# Shaping a minibinder for a bacterial C_GCAxxG_C_C protein

The target is a bacterial protein of the C_GCAxxG_C_C family.

Target sequence: MSEGVAEDSRFERKLDTSEKALVAEAGRKAHILYEGRLVSHRSCGIALAETFSLPSAPYQALRKGGITGEGECGAIKAGELVLGELLGDPDPAGPVTEELRLAAGHYRRLWDERVDRGPGGSCGSIVCNELTEVFDDFMGEPRQKFCTSIAATVAEIVAEILVRLDALEGITPIAGLDEDSRPGTGA

Its site is largely helical and rich in charged side chains, running from the stretch around Arg28 and His31, past Glu156, to Glu113 and Arg114. The binder has 69 residues and three helices.

Starting binder: QRPVPETHDDYMFLPPGEAIAVYAAYRGRQRMKHFRRRLANPNLPPETRRYLESYLAELERDAAEAARQ

Predicted structure:
Amino acid sequence: MSEGVAEDSRFERKLDTSEKALVAEAGRKAHILYEGRLVSHRSCGIALAETFSLPSAPYQALRKGGITGEGECGAIKAGELVLGELLGDPDPAGPVTEELRLAAGHYRRLWDERVDRGPGGSCGSIVCNELTEVFDDFMGEPRQKFCTSIAATVAEIVAEILVRLDALEGITPIAGLDEDSRPGTGA
Amino acid sequence: QRPVPETHDDYMFLPPGEAIAVYAAYRGRQRMKHFRRRLANPNLPPETRRYLESYLAELERDAAEAARQ
Repeated sequence: MSEGVAEDSRFERKLDTSEKALVAEAGRKAHILYEGRLVSHRSCGIALAETFSLPSAPYQALRKGGITGEGECGAIKAGELVLGELLGDPDPAGPVTEELRLAAGHYRRLWDERVDRGPGGSCGSIVCNELTEVFDDFMGEPRQKFCTSIAATVAEIVAEILVRLDALEGITPIAGLDEDSRPGTGA
Repeated sequence: QRPVPETHDDYMFLPPGEAIAVYAAYRGRQRMKHFRRRLANPNLPPETRRYLESYLAELERDAAEAARQ
């Protein structure tokens, strides 16, 4: 439901090819970081923070639905934190910025529409335990793939919002994995 | 011994530029699959249905255009 989201032409236009590539880069980075095949596994919120080159320590408490599983999906919550960090007023007494207000409204609608929450989310839940209890083995590959997909989708959504607001400069490579794809900075 | 990603796109072993394009195609297919599953639900709110139908049509057009290239 898009009710309550302010209309803005930046969110009505089609993304161009380079913008779509940035969104895909963000999704791929979060996928690799969470999946843990090519690099050590990052939990959901941590994968989001690292995707956008933010300090990950504050995101530790978002792991597994606030550690206990009783909280909301850490990837979805991390997306809010990334937007707040990049779009919010750095002054703690400052107002909600126009950009953050707009981003938060669109973020809420986009994850609701795009994140595949499986049968545990069919009634609107994003509580980690509820989303994941359908899996026989929480440590098993089906649950890991499910959460990897959520992290990638959230990263794609956040990247799209930032691109539309001219607030994403790029996605940094994963150290030791993608560094060869970047132009050299030396002589 | 080493992990082998056998059951989905092998983007992990491609050069990064190539990997991004292959990853984007993989994500597009997964997104279309997810939206088709959602659209099969007769109880979707009308605004959600309109959004998913419109976005799915755009994804299908982009995929068809890419296949012609």

All structures here are computed, and each change in binding reflects how a prediction model rates the interface, with nothing measured. Every candidate edits the binder and is compared with the best design so far, initially the starting sequence.

## The helical face and neighbouring loop

Candidate 1. Binder Leu52 only grazes target Glu113, while Tyr55 rests against target Arg114. What does Leu52Ile/Tyr55Trp do?

Result: Predicted binding is essentially unchanged, so the starting design stays. Trp55 spreads across target Leu110, Glu113 and Arg114, and Ile52 has no lasting contact. Losses elsewhere, including binder Tyr11's hydrogen bond to target His31, may offset the larger ring's reach.

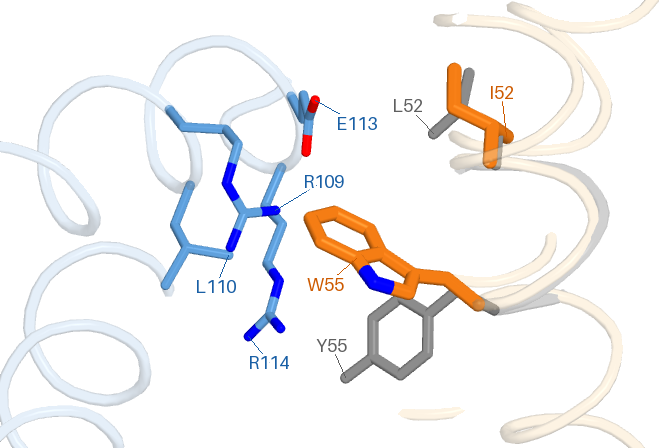
Tyr55Trp/Leu52Ile near target Leu110, Glu113 and Arg114, with old side chains gray, new ones orange and target residues blue. These views use one predicted model apiece and draw its polar contacts as dashes; the discussion ignores those that don't recur across predictions.

Candidate 2. Binder Ile20, in the second helix, lies against target Ala24, Glu25 and Arg28. How does Ile20Asn fare?

Result: The edit is expected to reduce affinity and is dropped. No reliable pose emerges. Isoleucine probably covers the alanine and the nonpolar stems of its charged neighbours better than a polar amide can.

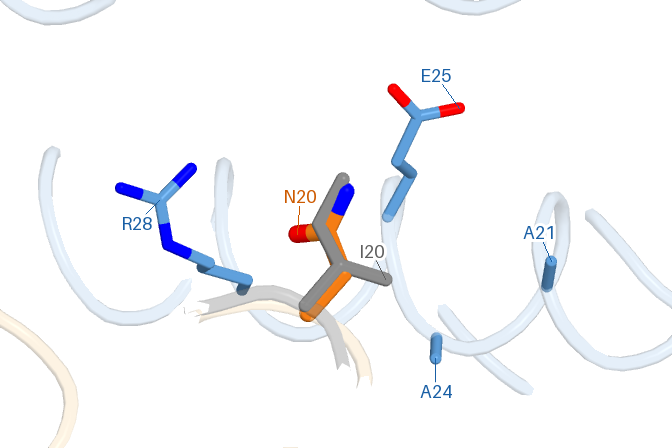
Ile20Asn beside target Ala24, Glu25 and Arg28.

Candidate 3. Binder Arg38 hydrogen-bonds to the backbone of target Glu113. What follows from Arg38Lys?

Result: The edit is predicted to be neutral and is not adopted. Lys38 bonds to the backbone of both target Asp112 and Glu113, suggesting that either long, positive side chain can serve here.

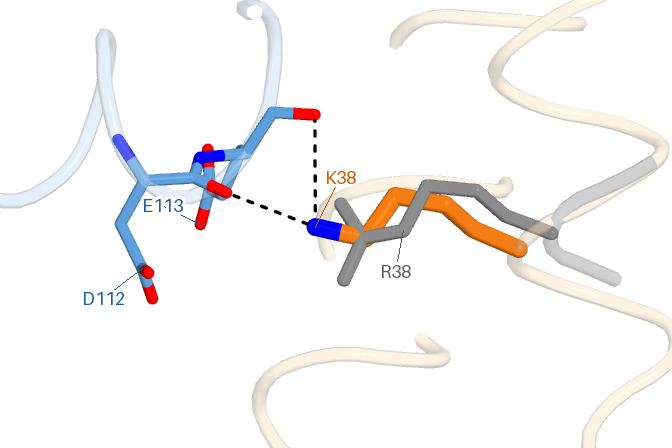
Arg38Lys beside target Asp112 and Glu113.

Candidate 4. What happens when Ile20Gly removes the side chain that meets target Ala24, Glu25 and Arg28?

Result: The predicted effect is negative, and Ile20 stays. The binder's placement becomes uncertain. Glycine offers no side chain for packing and tends to loosen helices, and either could matter.

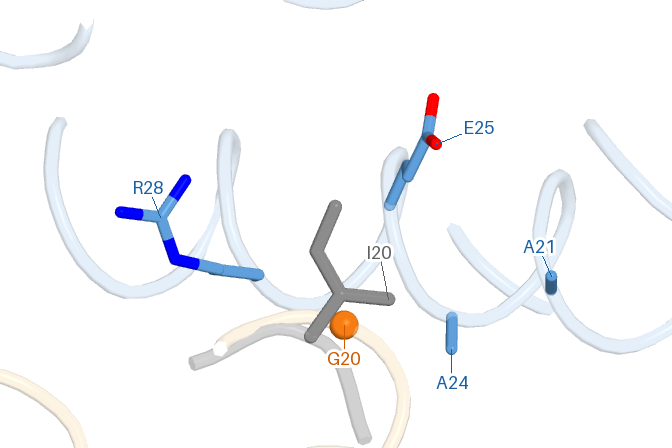
Ile20Gly near target Ala24, Glu25 and Arg28.

Candidate 5. Binder Tyr11 touches and hydrogen-bonds to target His31. Binder Arg27 bonds to target Thr153 and forms a salt bridge with Glu156. What about Tyr11His/Arg27Asp?

Result: Predicted binding is sharply reduced, with no dependable pose, and the pair is discarded. Aspartate would face Glu156 with the same charge, while histidine has less reach than tyrosine. Their shares of the loss cannot be separated.

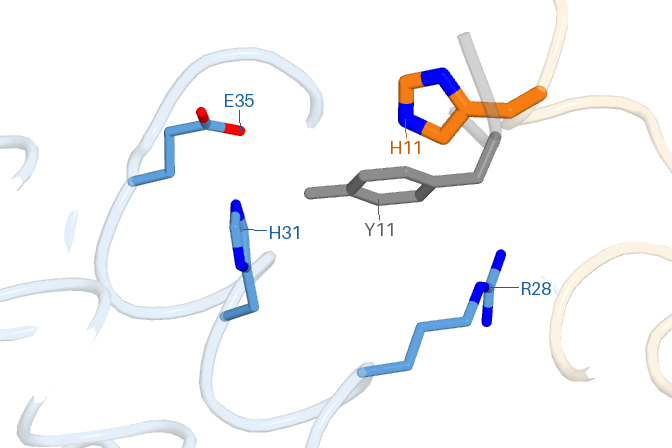
Tyr11His near target Arg28, His31 and Glu35, with the candidate overlaid on the earlier pose.

Candidate 6. With Ile20 on the target's Ala24 patch and Leu52 just brushing target Glu113, how does Ile20Lys/Leu52Met perform?

Result: The pair is predicted to be strongly deleterious and is rejected. No trustworthy pose is found. Lysine would bring a positive charge near target Arg28 in place of branched, nonpolar packing, though Met52 may also contribute.

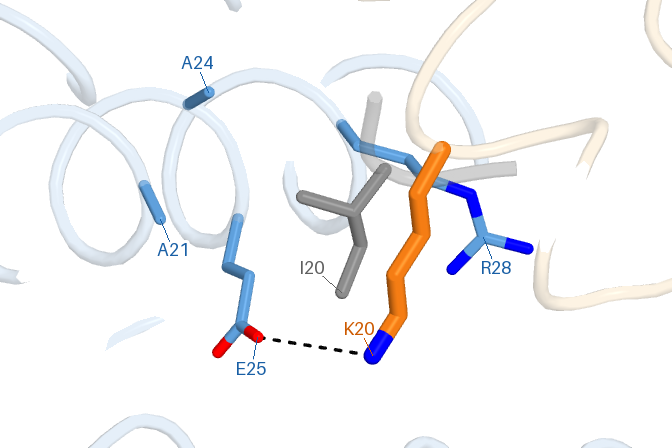
Ile20Lys near target Ala24, Glu25 and Arg28.

## The Glu113 region and the rim

Candidate 7. Binder Thr48, in the third helix, has no persistent target contact. Does Thr48Ser matter?

Result: It is expected to enhance affinity, and this becomes the best design so far. Ser48 hydrogen-bonds to target Glu113, binder Arg38 gains a salt bridge to that glutamate, and binder Tyr51 meets target Leu110. Losing a methyl group may let the hydroxyl and its neighbours settle closer.

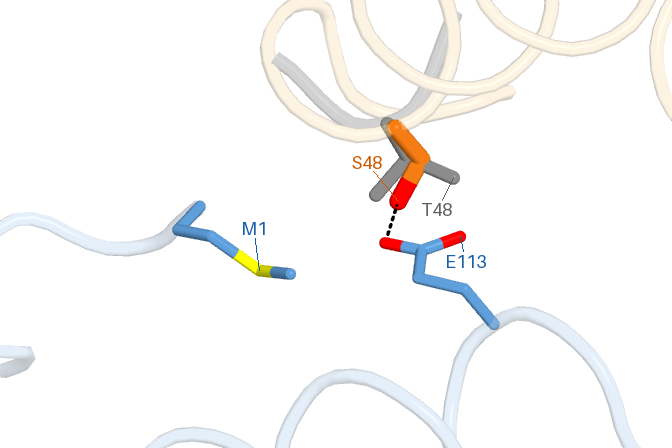
Thr48Ser with target Met1 and Glu113.

Candidate 8. Binder Glu18, a loop residue, also lacks a steady partner on the target. What does Glu18Ile bring?

Result: Predicted binding is reduced, so Glu18 remains. Isoleucine finds no partner either, and the contacts do not explain the decline.

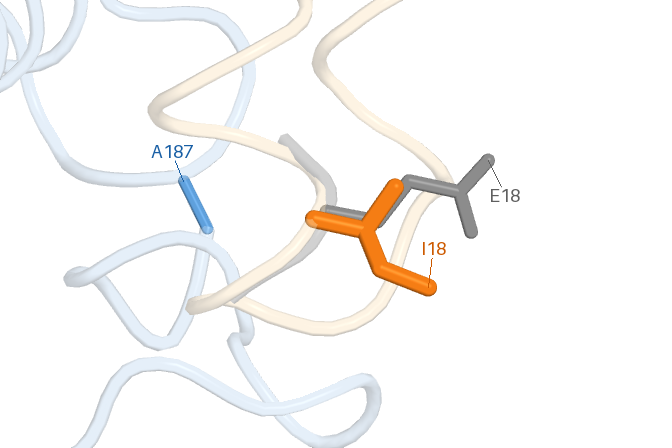
Glu18Ile with target Ala187.

Candidate 9. Binder Asp9 forms a salt bridge with target Arg37 but sits near the like-charged Glu35. Binder Leu52 skims target Glu113. What is the effect of Asp9Glu/Leu52Pro?

Result: Little change in affinity is expected, and the pair is set aside. Glu9 keeps both charge interactions and adds packing on target Arg37. Pro52 remains marginal to the interface, while binder Ser48 loses its hydrogen bond. Gains and losses may cancel.

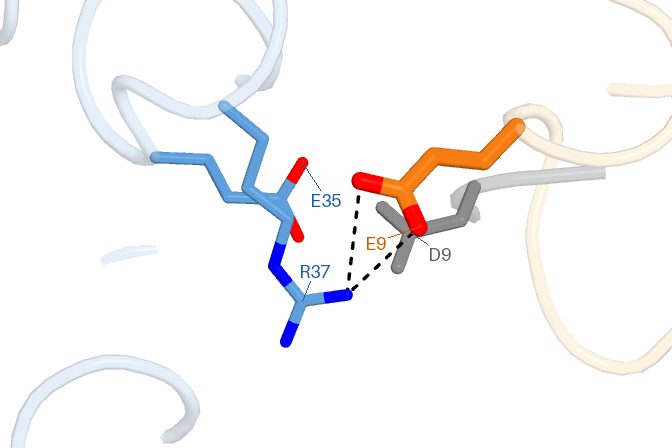
Asp9Glu near target Glu35 and Arg37, with the two designs superimposed.

Candidate 10. Binder Tyr11 engages target His31, and Phe35 lies against target Arg114. How does Tyr11Leu/Phe35Trp turn out?

Result: The predicted effect is strongly negative, and neither edit is kept. The complex has no well-defined pose. Leucine cannot supply tyrosine's hydrogen bond, and tryptophan may crowd Arg114, but either could be responsible.

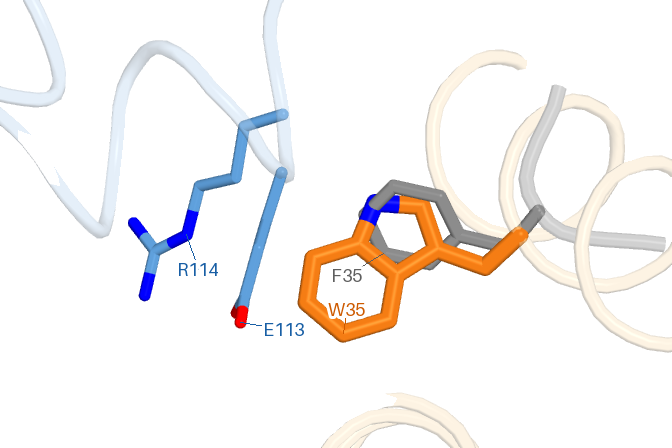
Phe35Trp beside target Glu113 and Arg114.

Candidate 11. Binder Arg61 sits near the like-charged target Lys14, and Asp62 forms a salt bridge with target Lys20. What comes of Arg61Asp/Asp62Gly?

Result: The pair is predicted to be deleterious and is dropped. Neither new residue holds a target contact. Removing a possible repulsion apparently fails to make up for the lost salt bridge or for glycine in a helix.

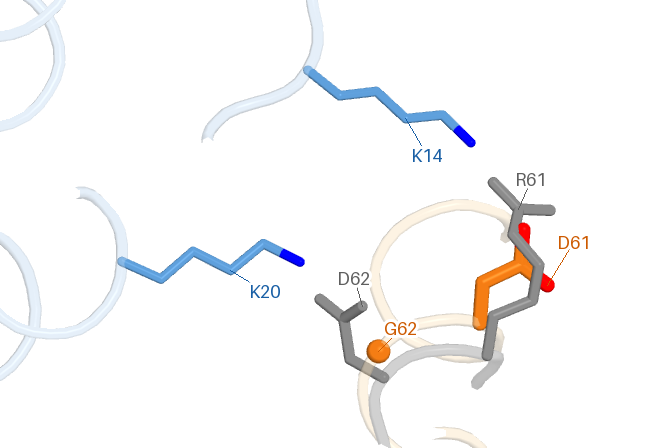
Arg61Asp/Asp62Gly near target Lys14 and Lys20.

Candidate 12. Binder Phe35 contacts target Arg114, while Arg38 holds target Glu113 by both backbone and side chain. What does Phe35Leu/Arg38Ser do?

Result: It is expected to reduce affinity greatly and is rejected. No pose can be assigned with confidence. Serine lacks arginine's reach and charge, and leucine lacks a flat ring, so two neighbouring contacts probably suffer together.

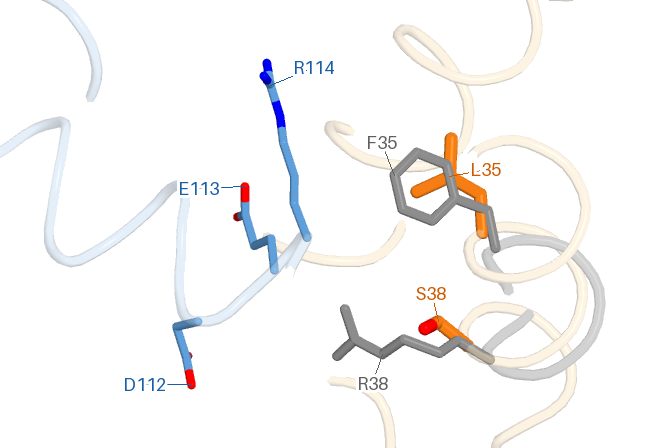
Phe35Leu/Arg38Ser near target Asp112, Glu113 and Arg114.

## The N-terminal segment and the helices around Glu113

Candidate 13. In the binder's loop, Leu14 has no regular target contact and Ala19 barely reaches target Arg28. How does Leu14Ile/Ala19Ser fare?

Result: Predicted binding is improved, and both edits are carried forward. The pose shifts, with Ile14 against target His31 and Ile32 and Ser19 making no steady contact. Binder Tyr11 gains a hydrogen bond to target Glu35 and packing on Lys145, and binder Phe13 meets target Arg37. Binder Asp9 loses its salt bridge but also its proximity to Glu35. The loop seems better seated, though neither edit can be credited alone.

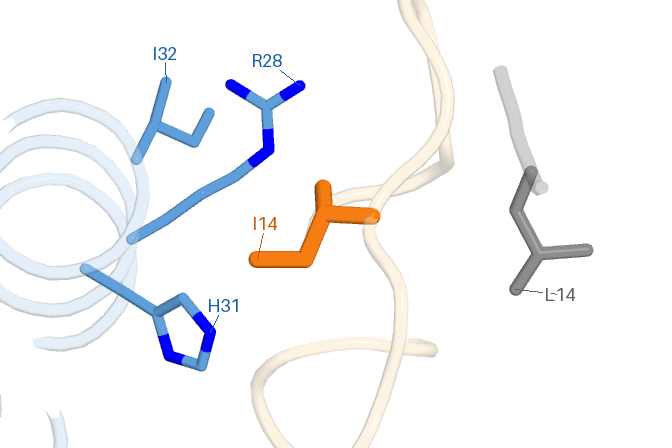
Leu14Ile near target Arg28, His31 and Ile32, with the two designs superimposed.

Candidate 14. Binder Pro15 lightly touches target Leu38, and Glu47 forms a salt bridge with target Arg109. What follows from Pro15Ala/Glu47Arg?

Result: The predicted effect is positive, making this the best design so far. Ala15 only grazes target Arg28 and Leu38, while Arg47 now sits near the like-charged Arg109. These contacts do not account for the gain, which could come from either edit.

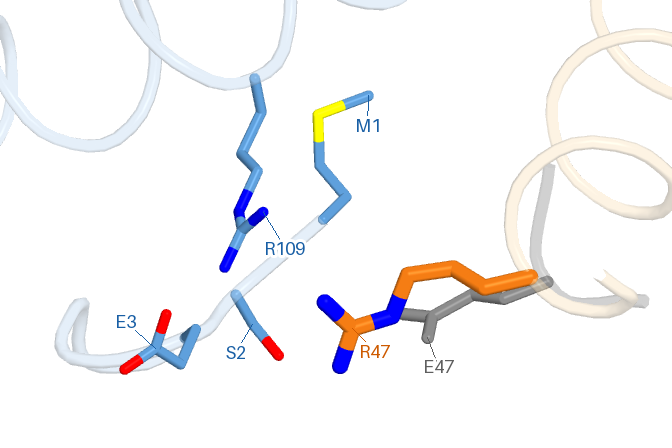
Glu47Arg with target Met1, Ser2, Glu3 and Arg109.

Candidate 15. Binder Tyr11 now hydrogen-bonds to target His31 and Glu35 and lies against Lys145 and Thr148. Binder Arg47 neighbours target Arg109. What about Tyr11Asn/Arg47Gln?

Result: Predicted binding is reduced, and the pair is not retained. Gln47 touches and hydrogen-bonds to target Glu3, but Asn11 barely reaches target Lys145, and binder His8 loses its packing there. The missing tyrosine network plausibly outweighs the new bond.

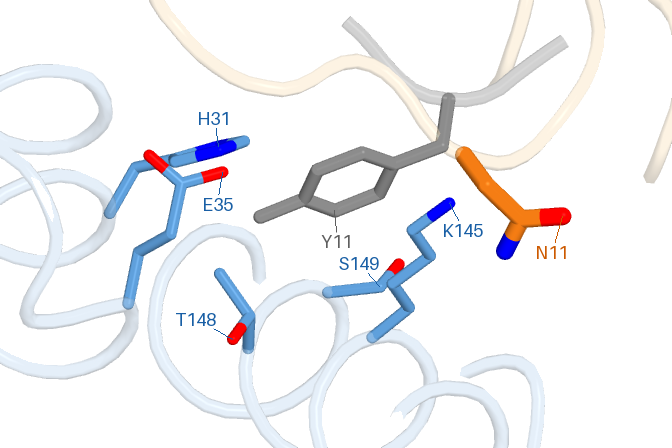
Tyr11Asn near target His31, Glu35, Lys145 and Thr148.

Candidate 16. Binder His8 rests on target Lys145, and Arg38 grips target Glu113. How does His8Leu/Arg38Gly perform?

Result: The pair is predicted to be highly deleterious and is discarded. Leu8 packs more broadly, against target Pro142, Lys145 and Phe146. Gly38 loses contact, however, and the hydrogen bonds from binder Ser48 and Tyr51 disappear. Disruption around Glu113 is the likelier cause.

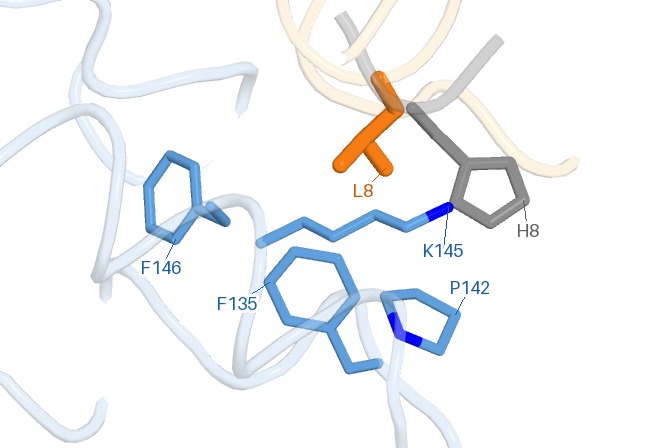
His8Leu near target Pro142, Lys145 and Phe146.

Candidate 17. Binder Tyr51 lies against target Glu113 and hydrogen-bonds to Arg114. What does Tyr51Glu do?

Result: The edit is expected to reduce affinity, so Tyr51 stays. Glu51 sits near the like-charged Glu113, which loses its salt bridge to binder Arg38 and its hydrogen bond to binder Ser48. Repulsion and the loss of the ring probably unsettle this cluster.

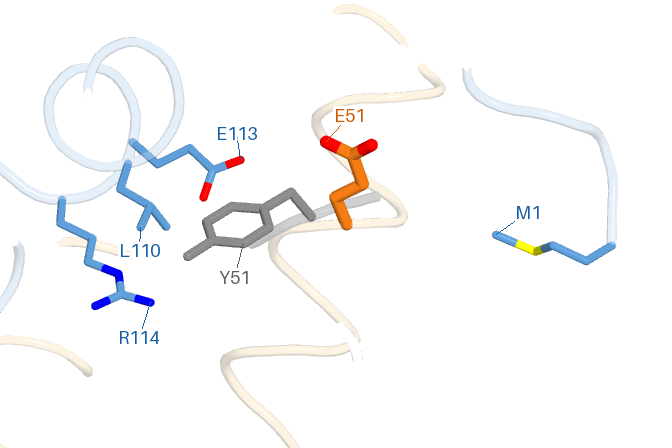
Tyr51Glu near target Leu110, Glu113 and Arg114.

## The whole interface

The best design overall is candidate 14, carrying Leu14Ile/Pro15Ala/Ala19Ser/Glu47Arg/Thr48Ser. Its interface is modelled with confidence, and its predicted binding is greatly improved over the start.

Final binder: QRPVPETHDDYMFIAPGESIAVYAAYRGRQRMKHFRRRLANPNLPPRSRRYLESYLAELERDAAEAARQ

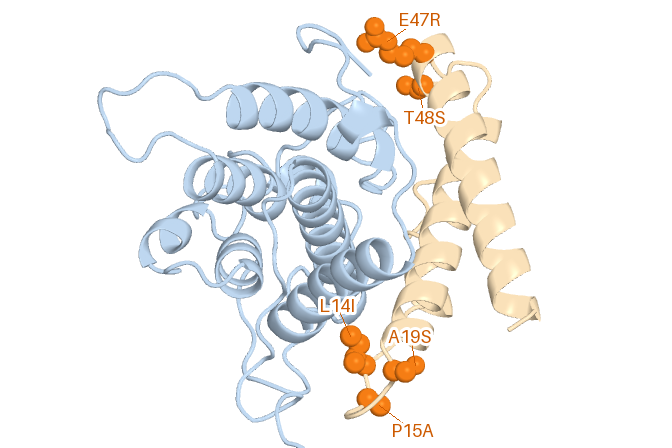
The final complex, with the target pale blue, the binder pale orange and side chains that differ from the start as orange spheres.

The predictions favor nonpolar packing on the target's Ala24 to Ile32 stretch, with isoleucine at binder position 20 and, on paired evidence, at 14. They also favor tyrosine at 11, whose ring and hydroxyl span target His31, Glu35 and Lys145, although it was only ever replaced alongside another residue.

Around target Glu113 and Arg114, they favor a long positive side chain at binder position 38, serine at 48 and tyrosine at 51, with rings at 35 and 55. Binder Arg27 and Asp62 supply opposite charges to target Glu156 and Lys20. Binder Tyr23 on target His31, Arg31 on target Glu156 and Arg37 on target Asp116 also support the modelled interface, but were never varied.

The predictions argue against polar residues or glycine at binder position 20, an acid at 51 and, less directly, an acid at 27 or a short side chain at 38. Extra contact alone is no guarantee of better predicted binding, especially when the bonds to target Glu113 are lost in exchange.